The target is a YwqK family antitoxin from a Planctomycetota toxin-antitoxin system.

Target sequence: MDAKWLDRDRIDTEIRTVDFSTLIYDHDFGIYCCHGEPFTGVSCGRHADGKLQSIVHHAEGQITGVSVAWYPNGQIKHYSEMHSDTLHGLHMEWANDGTKSTEQRYRRGELLTA

Starting antibody Fv, numbered sequentially along its heavy (H:) and light (L:) chains, with target residues unprefixed: VH: EVQLQQSGPVLVKPGASVKISCKASGYTKRRNPMHWVRQSNGKSLEWIGRIDPGNGETSYKHNFKDKASLTVDKSSSTAYMELHSLTSEDSAVYYCARNELAYWGQGTTLTVSS VL: QAVVTQESALTTSPGETVTLTCRSSTGLFIYFYPANWVQEKPDHLFTGLIAGTTTRIPGVPARFSGSLIGDKAALTITGAQTEDEAIYFCALHFNKRSVFGGGTKLTVL

Predicted starting complex, target first:
């Protein structure tokens, strides 16, 4: 995992996002759209204080790339590598105090056991 | 708009296998996975699996991996779920659903009784 | 594994606004778990209401809306009607799988 994802404020400065709530889900194709087109880019959610709650990378309306979430205090909560709405790569979770609670690797949605 | 018509109710003995059909009709612009769900005891829903009608790719809940087999017949727009080695605990109403659970079949009641 | 939790029952009155919630053990719907809301009426009549957490299915009455409130998905009925008395299921789509909540029985008195 790239260490930059631990720094929520840097990510908020460096990555252009759209608010997730502005995306429209096309239930016929199972994809997120922006202005009637499959969305390629980064969406975000924010805590009540305006700080990033999450970011999600999209390609062609599907979740593809890095998805990250942070607790209100700025501690990283989740990190996942995705391809076409499916876990593919590293998946990590932390407790509010920064203790890592989960580290798993996936290939095409299947958990790797070694 | 999609309409889903399921096969009729089934009464079988323990150990049997059954095959439930789900025929899609109406407007289907693009491929969308068919989901299969069961409802036991009149309340709880349990997701069984899904099948992509284009390439036949399947995904199952782990406890249904050996219980259910999903197939499609693209020429008739019909999806099938075969249930194996039935016990009385498999008695439930079984549903197909499509377009991100927007459209549901009418249900197929399965009764497994001595 | 994700566990999906909903209120077991809620009571409202005609014309009131009521909000049903859905949470996962991970607490994050935005990037892993788009939420779908499904209505069950008597005689096993199932209808999709919301997909992708916020998007109303075409033909669903405008009084139904989906949103994200904190780490929960929410279904809001603005101006509840007597025909809205039903069981409401939340489902999360995750890694080519779906997980249903236990359902919320909404009573409209």
């Amino acid at each position: 995992m790239d260490a930059k994802w631990l720094d929520r404020d840097r990510i908020d400065t460096e990555i252009r996002t759209v608010d997730f709530s502005t995306l429209i889900y096309d239930h016929d194709f199972g994809i997120y759209c922006c202005h009637g087109e499959p969305f390629t880019g980064v969406s975000c959610g924010r805590h009540a204080d305006g700080k990033l709650q999450s970011i999600v990378h999209h390609a062609e309306g599907q979740i593809t790339g890095v998805s990250v979430a942070w607790y209100p205090n700025g501690q990283i909560k989740h990190y996942s590598e995705m391809h076409s709405d499916t876990l593919h790569g590293l998946h990590m979770e932390w407790a509010n105090d920064g203790t890592k609670s989960t580290e798993q690797r996936y290939r095409r949605g299947e958990l790797l056991t070694a | 708009e999609v309409q889903l018509q399921q096969s009729g109710p089934v009464l079988v003995k323990p150990g049997a296998s059954v095959k439930i059909s789900c025929k899609a009709s109406g407007y289907t612009k693009r491929r969308n996975p068919m989901h299969w769900v069961r409802q036991s005891n009149g309340k709880s829903l349990e997701w069984i699996g899904r099948i992509d009608p284009g390439n036949g790719e399947t995904s199952y809940k782990h406890n249904f991996k050996d219980k259910a087999s999903l197939t499609v017949d693209k020429s008739s727009s019909t999806a099938y779920m075969e249930l194996h080695s039935l016990t009385s605990e498999d008695s439930a109403v079984y549903y197909c659903a499509r377009n991100e659970l927007a459209y549901w079949g009418q249900g197929t009641t399965l009764t497994v009784s001595s | 594994q994700a566990v999906v939790t909903q209120e077991s029952a809620l009571t409202t009155s005609p014309g009131e606004t009521v909000t049903l919630t859905c949470r996962s053990s991970t607490g994050l719907f935005i990037y892993f778990y788009p939420a779908n809301w499904v209505q069950e009426k008597p005689d096993h009549l199932f209808t999709g209401l919301i997909a992708g957490t916020t998007t109303r299915i075409p033909g669903v009455p405008a009084r139904f809306s989906g949103s994200l409130i904190g780490d929960k998905a929410a279904l809001t009925i603005t101006g509840a009607q007597t025909e809205d008395e039903a069981i409401y299921f939340c489902a999360l789509h995750f890694n080519k799988r779906s997980v249903f909540g236990g359902g919320t029985k909404l009573t409209v008195l």

Every structure and outcome here comes from computation, not measurement.

Where does a variant with F to L at position L:32 and P to K at L:34 stand against the starting design? In CDR-L1, the phenylalanine rests on H78 and the proline grazes Y32. The variant is predicted to come out ahead and becomes the best design so far. Leucine settles against V56, I63 and S67, while lysine lies along Y25 and Y32 and forms a salt bridge with D85. Both plausibly help, one by covering a greasy patch and the other by pairing a charge.

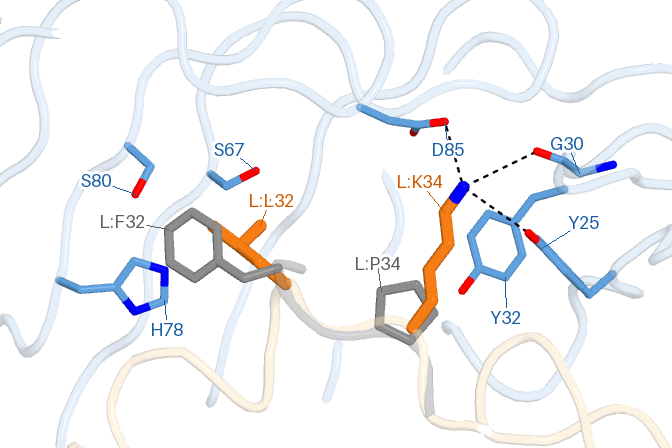
F to L at L:32 and P to K at L:34 near Y25, Y32, S67 and D85, with old side chains gray, new ones orange and target residues blue. Dashes in these pictures mark polar contacts in a single prediction; the text counts only contacts that most of the models share.

Do G to I at L:52 and T to A at L:54 strengthen binding? In CDR-L2, the glycine's backbone hydrogen-bonds to Y32, and the threonine brushes F20 and L23. No, predicted binding weakens sharply. Isoleucine touches Y25 and Y32 but loses the hydrogen bond, alanine makes no lasting contact, and L:A51 and L:T55 let go of Y25. The added bulk may push the loop away.

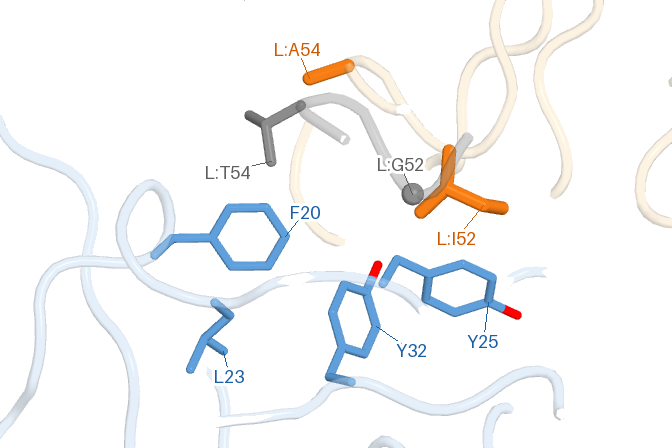
G to I at L:52 and T to A at L:54, with F20, L23, Y25 and Y32.

How do Y to L at H:103, L to F at L:28 and G to R at L:52 affect the bound state? The original residues hydrogen-bond to H27, touch E93 and hydrogen-bond to Y32, respectively. The modelled bound state is destabilised. Arginine reaches Y25 and H27, but the other new residues lose contact. The pose shifts, and H:N32 and H:N99 give up hydrogen bonds to the H27–D28 loop, a likely cost.

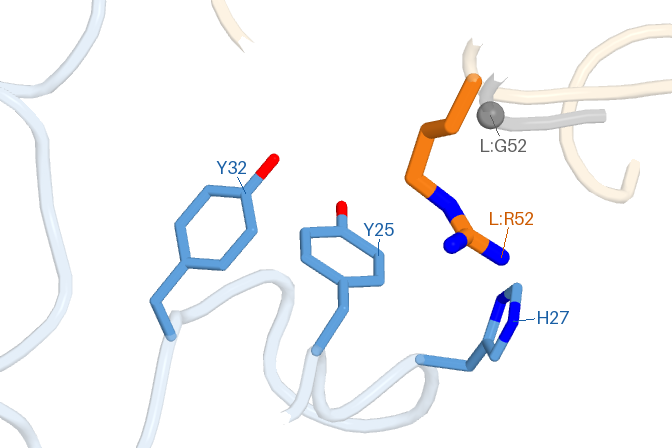
G to R at L:52 near Y25, H27 and Y32, with the old binder laid onto the new pose.

Would you expect A to Q at H:102, G to L at L:52 and F to W at L:94 to destabilise the complex? The alanine skims H27, the glycine holds Y32, and the CDR-L3 phenylalanine covers M82 and L87. Yes, the prediction is much worse. Glutamine hydrogen-bonds to H27 and tryptophan adds S80, but leucine trades the Y32 bond for contact with Y25, and the L:K34–D85 salt bridge breaks. Those losses probably outweigh the gains.

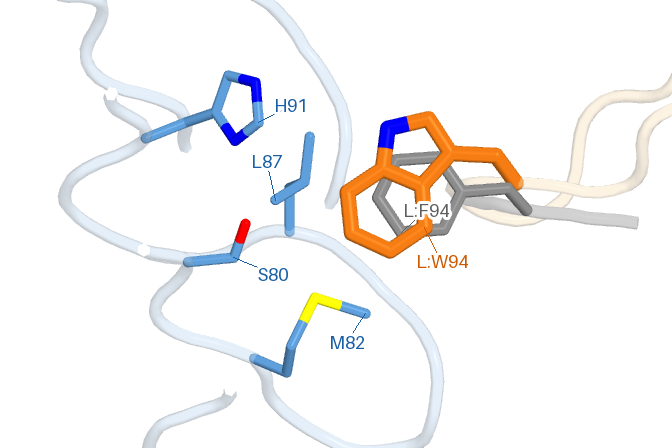
F to W at L:94, with S80, M82, L87 and H91.

Are F to S at L:94 and K to R at L:96 a help, a hindrance or neither? These CDR-L3 residues lie against M82 and L87, and against T86, respectively. They are a predicted hindrance. Arginine only grazes T86, and serine is probably too small and polar to cover the hydrophobic patch it leaves.

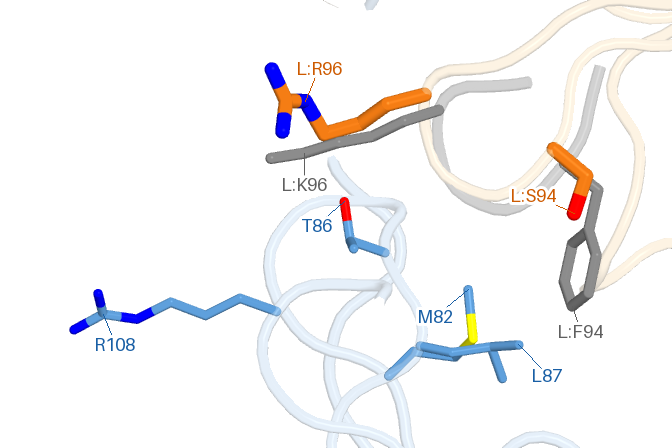
F to S at L:94 and K to R at L:96, with M82, T86, L87 and R108.

Where do Y to E at H:27, F to L at L:94 and K to V at L:96 leave the design? The tyrosine brushes D28, the phenylalanine covers M82 and L87, and the lysine meets T86. The variant is predicted to be about level with the best design so far, which stays. Glutamate makes no lasting contact, valine skims T86, and leucine lightly touches M82, D85 and L87. Unlike serine, leucine may supply enough hydrophobic bulk here.

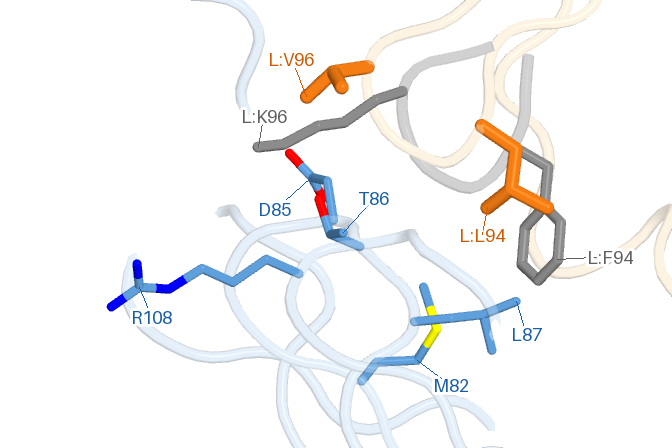
F to L at L:94 and K to V at L:96, with M82, T86 and L87.

Does binding strengthen with N to Y at H:32, G to I at L:52 and F to V at L:94? The CDR-H1 asparagine hydrogen-bonds to the backbone of H27 and D28, the glycine bonds to Y32, and the phenylalanine meets M82 and L87. No, predicted binding is far weaker. Tyrosine keeps only the H27 bond, isoleucine loses the Y32 bond, and valine falls out of contact. H:N99 also releases H27 and D28, so several losses may add up.

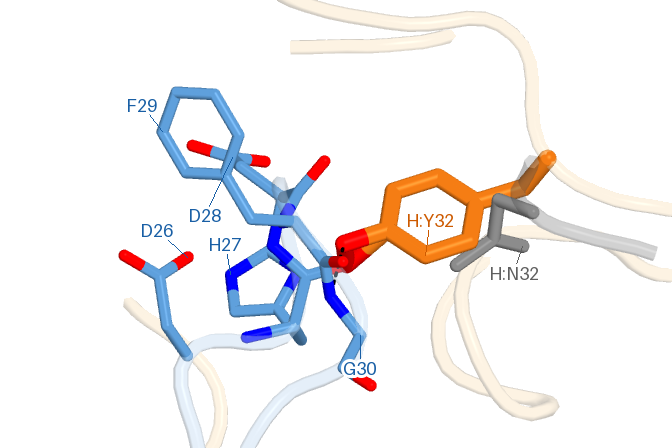
N to Y at H:32, with the target loop from D26 to G30.

What do Y to D at H:103 and G to H at L:52 do to the bound state? The CDR-H3 tyrosine hydrogen-bonds to H27, and the glycine to Y32. The computed bound state is greatly destabilised. Aspartate loses contact, histidine bonds to Y25 instead of Y32, and H:N32 and H:N99 lose hydrogen bonds to the H27–D28 loop. Even a polar side chain seems hard to accommodate at L:52.

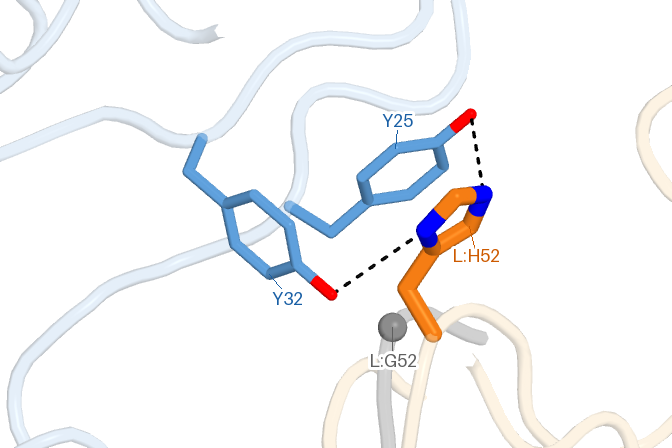
G to H at L:52, with Y25 and Y32.

Should P to V at H:33 and N to D at H:55 unsettle the complex? Neither original residue has a lasting target contact. No, predicted stability stays about the same. The replacements also stay clear of the target, which probably explains the result, although H:N32 loses its bond to H27.

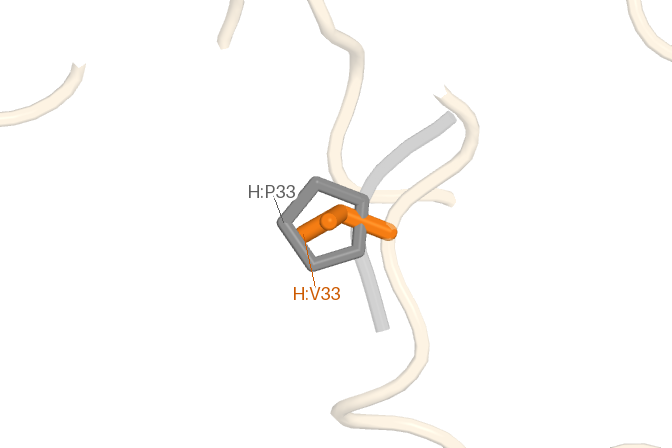
P to V at H:33, with no target residue close enough to draw.

What is the verdict on Y to R at L:31 and T to A at L:53? The tyrosine lies against Q53 and hydrogen-bonds to it, while the threonine touches F20. They neither help nor hinder much in the prediction. Alanine leaves F20, but arginine reaches F20 and C44 and hydrogen-bonds to S43 and S54, perhaps making an even trade.

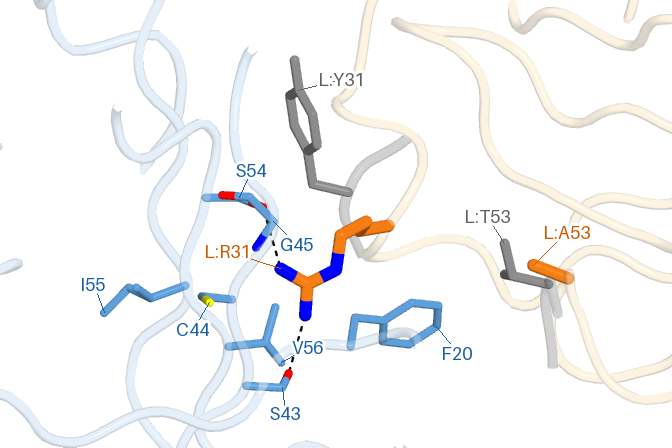
Y to R at L:31 and T to A at L:53, with F20, S43, C44 and S54.

How does a variant with R to N at H:31, Y to F at H:103 and F to Y at L:94 compare? The arginine grazes Q62, the tyrosine hydrogen-bonds to H27, and the phenylalanine covers M82 and L87. It is predicted to be roughly level. Asparagine makes no lasting contact, while the new rings rest on H27 and L87, respectively. The hydroxyl at H:103 appears dispensable.

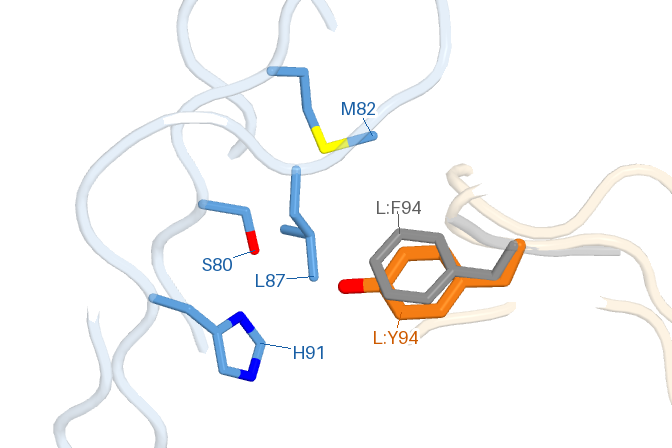
F to Y at L:94, with S80, M82, L87 and H91.

Do G to Q at L:27 and G to H at L:52 tighten binding? These glycines make backbone hydrogen bonds to K77 and Y32, respectively. No, binding is predicted to weaken greatly. Glutamine only brushes Y71 and K77. Histidine contacts both Y25 and Y32 and even hydrogen-bonds to Y32, but L:K34 and L:A51 lose Y25. A side chain here seems to displace its neighbours.

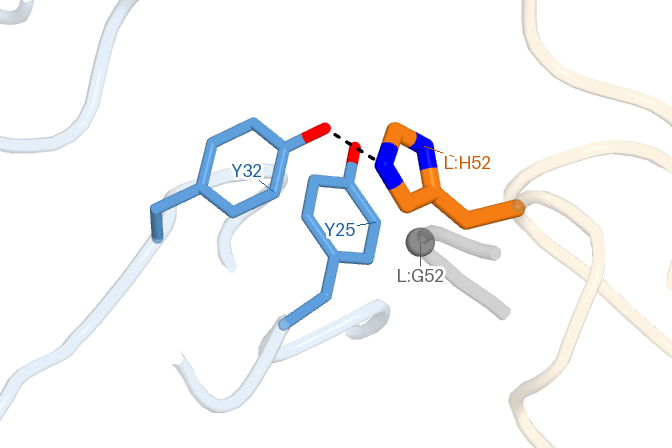
G to H at L:52, beside Y25 and Y32.

How does the bound state respond to N to L at H:32, Y to A at L:31 and G to F at L:52? The originals hydrogen-bond to the H27–D28 backbone, Q53 and Y32, respectively. It is strongly destabilised in the model. Leucine meets D28, F29 and G30, alanine meets F20 and V56, and phenylalanine meets Y25 and Y32. Packing replaces hydrogen bonds at each site and L:K34 loses Y25, apparently a poor exchange.

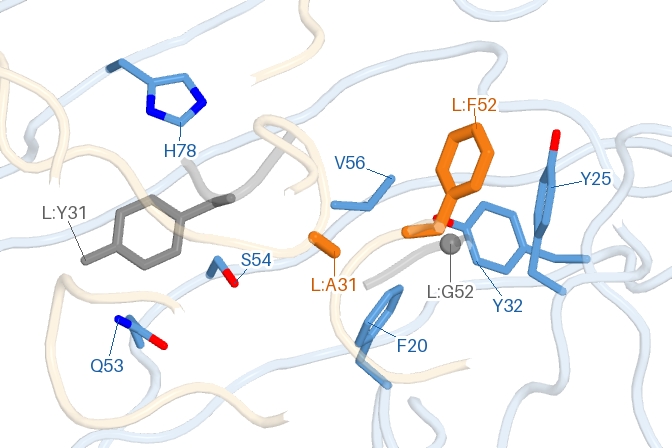
Y to A at L:31 and G to F at L:52, with F20, Y25, Y32, Q53 and V56.

Would L to F at H:101, T to L at L:54 and T to S at L:55 destabilise the complex? The leucine has no lasting contact, L:T54 skims F20 and L23, and L:T55 rests on Y25 and hydrogen-bonds to its backbone. No, the complex is predicted to be more stable, and this becomes the best design so far. Phenylalanine stays off the target, serine preserves the Y25 contacts, and the new leucine sits against F20 and S21. That hydrophobic contact is a plausible cause, as is a new salt bridge between L:K96 and E110.

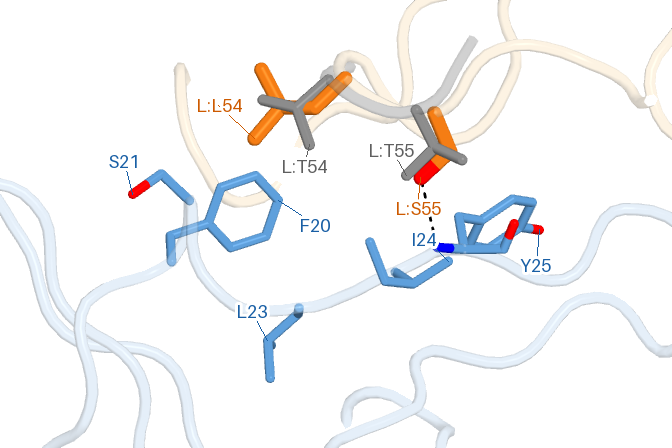
T to L at L:54 and T to S at L:55, with F20, S21, L23 and Y25.

Do Y to K at H:103, K to R at L:34 and F to W at L:94 help or hinder? The tyrosine bonds to H27, the lysine touches Y25 and pairs with D85, and the phenylalanine meets L87. The prediction says neither, really. The new lysine loses contact, but arginine keeps the salt bridge, touches Y32 and hydrogen-bonds to Y25, while tryptophan covers M82 and L87. Preserving the positive charge and hydrophobic cover probably suffices.

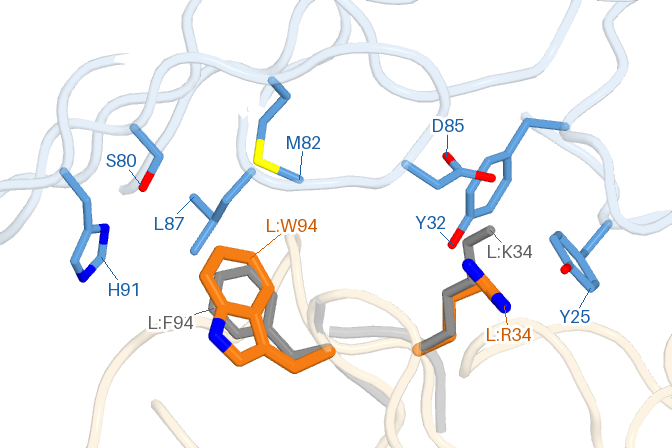
K to R at L:34 and F to W at L:94, with Y25, Y32, M82, D85 and L87.

Where does a variant with L to I at L:28, F to L at L:94 and R to K at L:97 stand? The leucine touches K77 and E93, the phenylalanine meets L87, and the arginine grazes G109 and E110. It is predicted to be ahead and is carried forward. Isoleucine moves onto L87, the new leucine brushes M82, D85 and L87, and lysine forms a salt bridge with E110. L:F29 also leaves H91 and E93 for S54 and A69. Since leucine at L:94 appeared earlier without a gain, the CDR-L1 rearrangement and the salt bridge are likelier explanations.

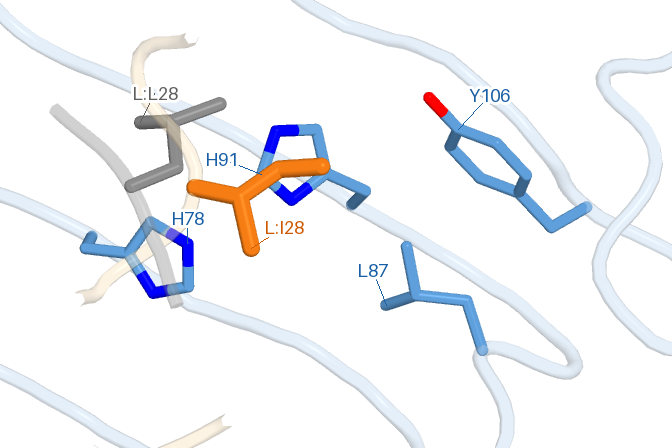
L to I at L:28 near H78, L87, H91 and Y106, with the old binder laid onto the new pose.

This variant is the best overall, ranking far above the start with a confidently predicted interface. It carries L32, K34, I28, L54, S55, L94 and K97 in the light chain, plus H:F101.

Final sequence: VH: EVQLQQSGPVLVKPGASVKISCKASGYTKRRNPMHWVRQSNGKSLEWIGRIDPGNGETSYKHNFKDKASLTVDKSSSTAYMELHSLTSEDSAVYYCARNEFAYWGQGTTLTVSS VL: QAVVTQESALTTSPGETVTLTCRSSTGIFIYLYKANWVQEKPDHLFTGLIAGTLSRIPGVPARFSGSLIGDKAALTITGAQTEDEAIYFCALHLNKKSVFGGGTKLTVL

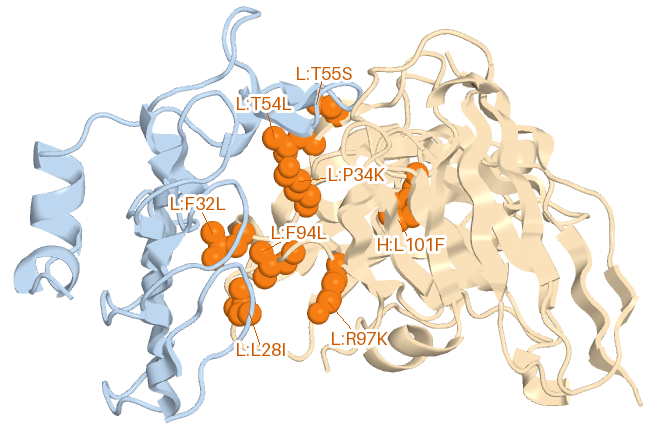
The final complex, with the target pale blue, the binder pale orange and side chains that differ from the start as orange spheres.

The predictions favor hydrophobic side chains at L:32 near S67 and M82, at L:54 against F20, and at L:28 beside L87. They favor positive charge at L:34 for D85 and lysine at L:97 for E110. Threonine or serine at L:55 holds the Y25 backbone, and L:N95 bonds to the backbone of L87 and G109. On the heavy chain, polar H:N32, H:N99 and H:E100 grip Y25, H27 and D28. Leucine or an aromatic is tolerated at L:94.

Above all, the predictions favor keeping glycine at L:52, tight against Y25 and Y32. Every variant replacing it fares worse, though each carries other substitutions too. With the same caveat, they disfavor serine or valine at L:94 and bulky replacements for H:N32.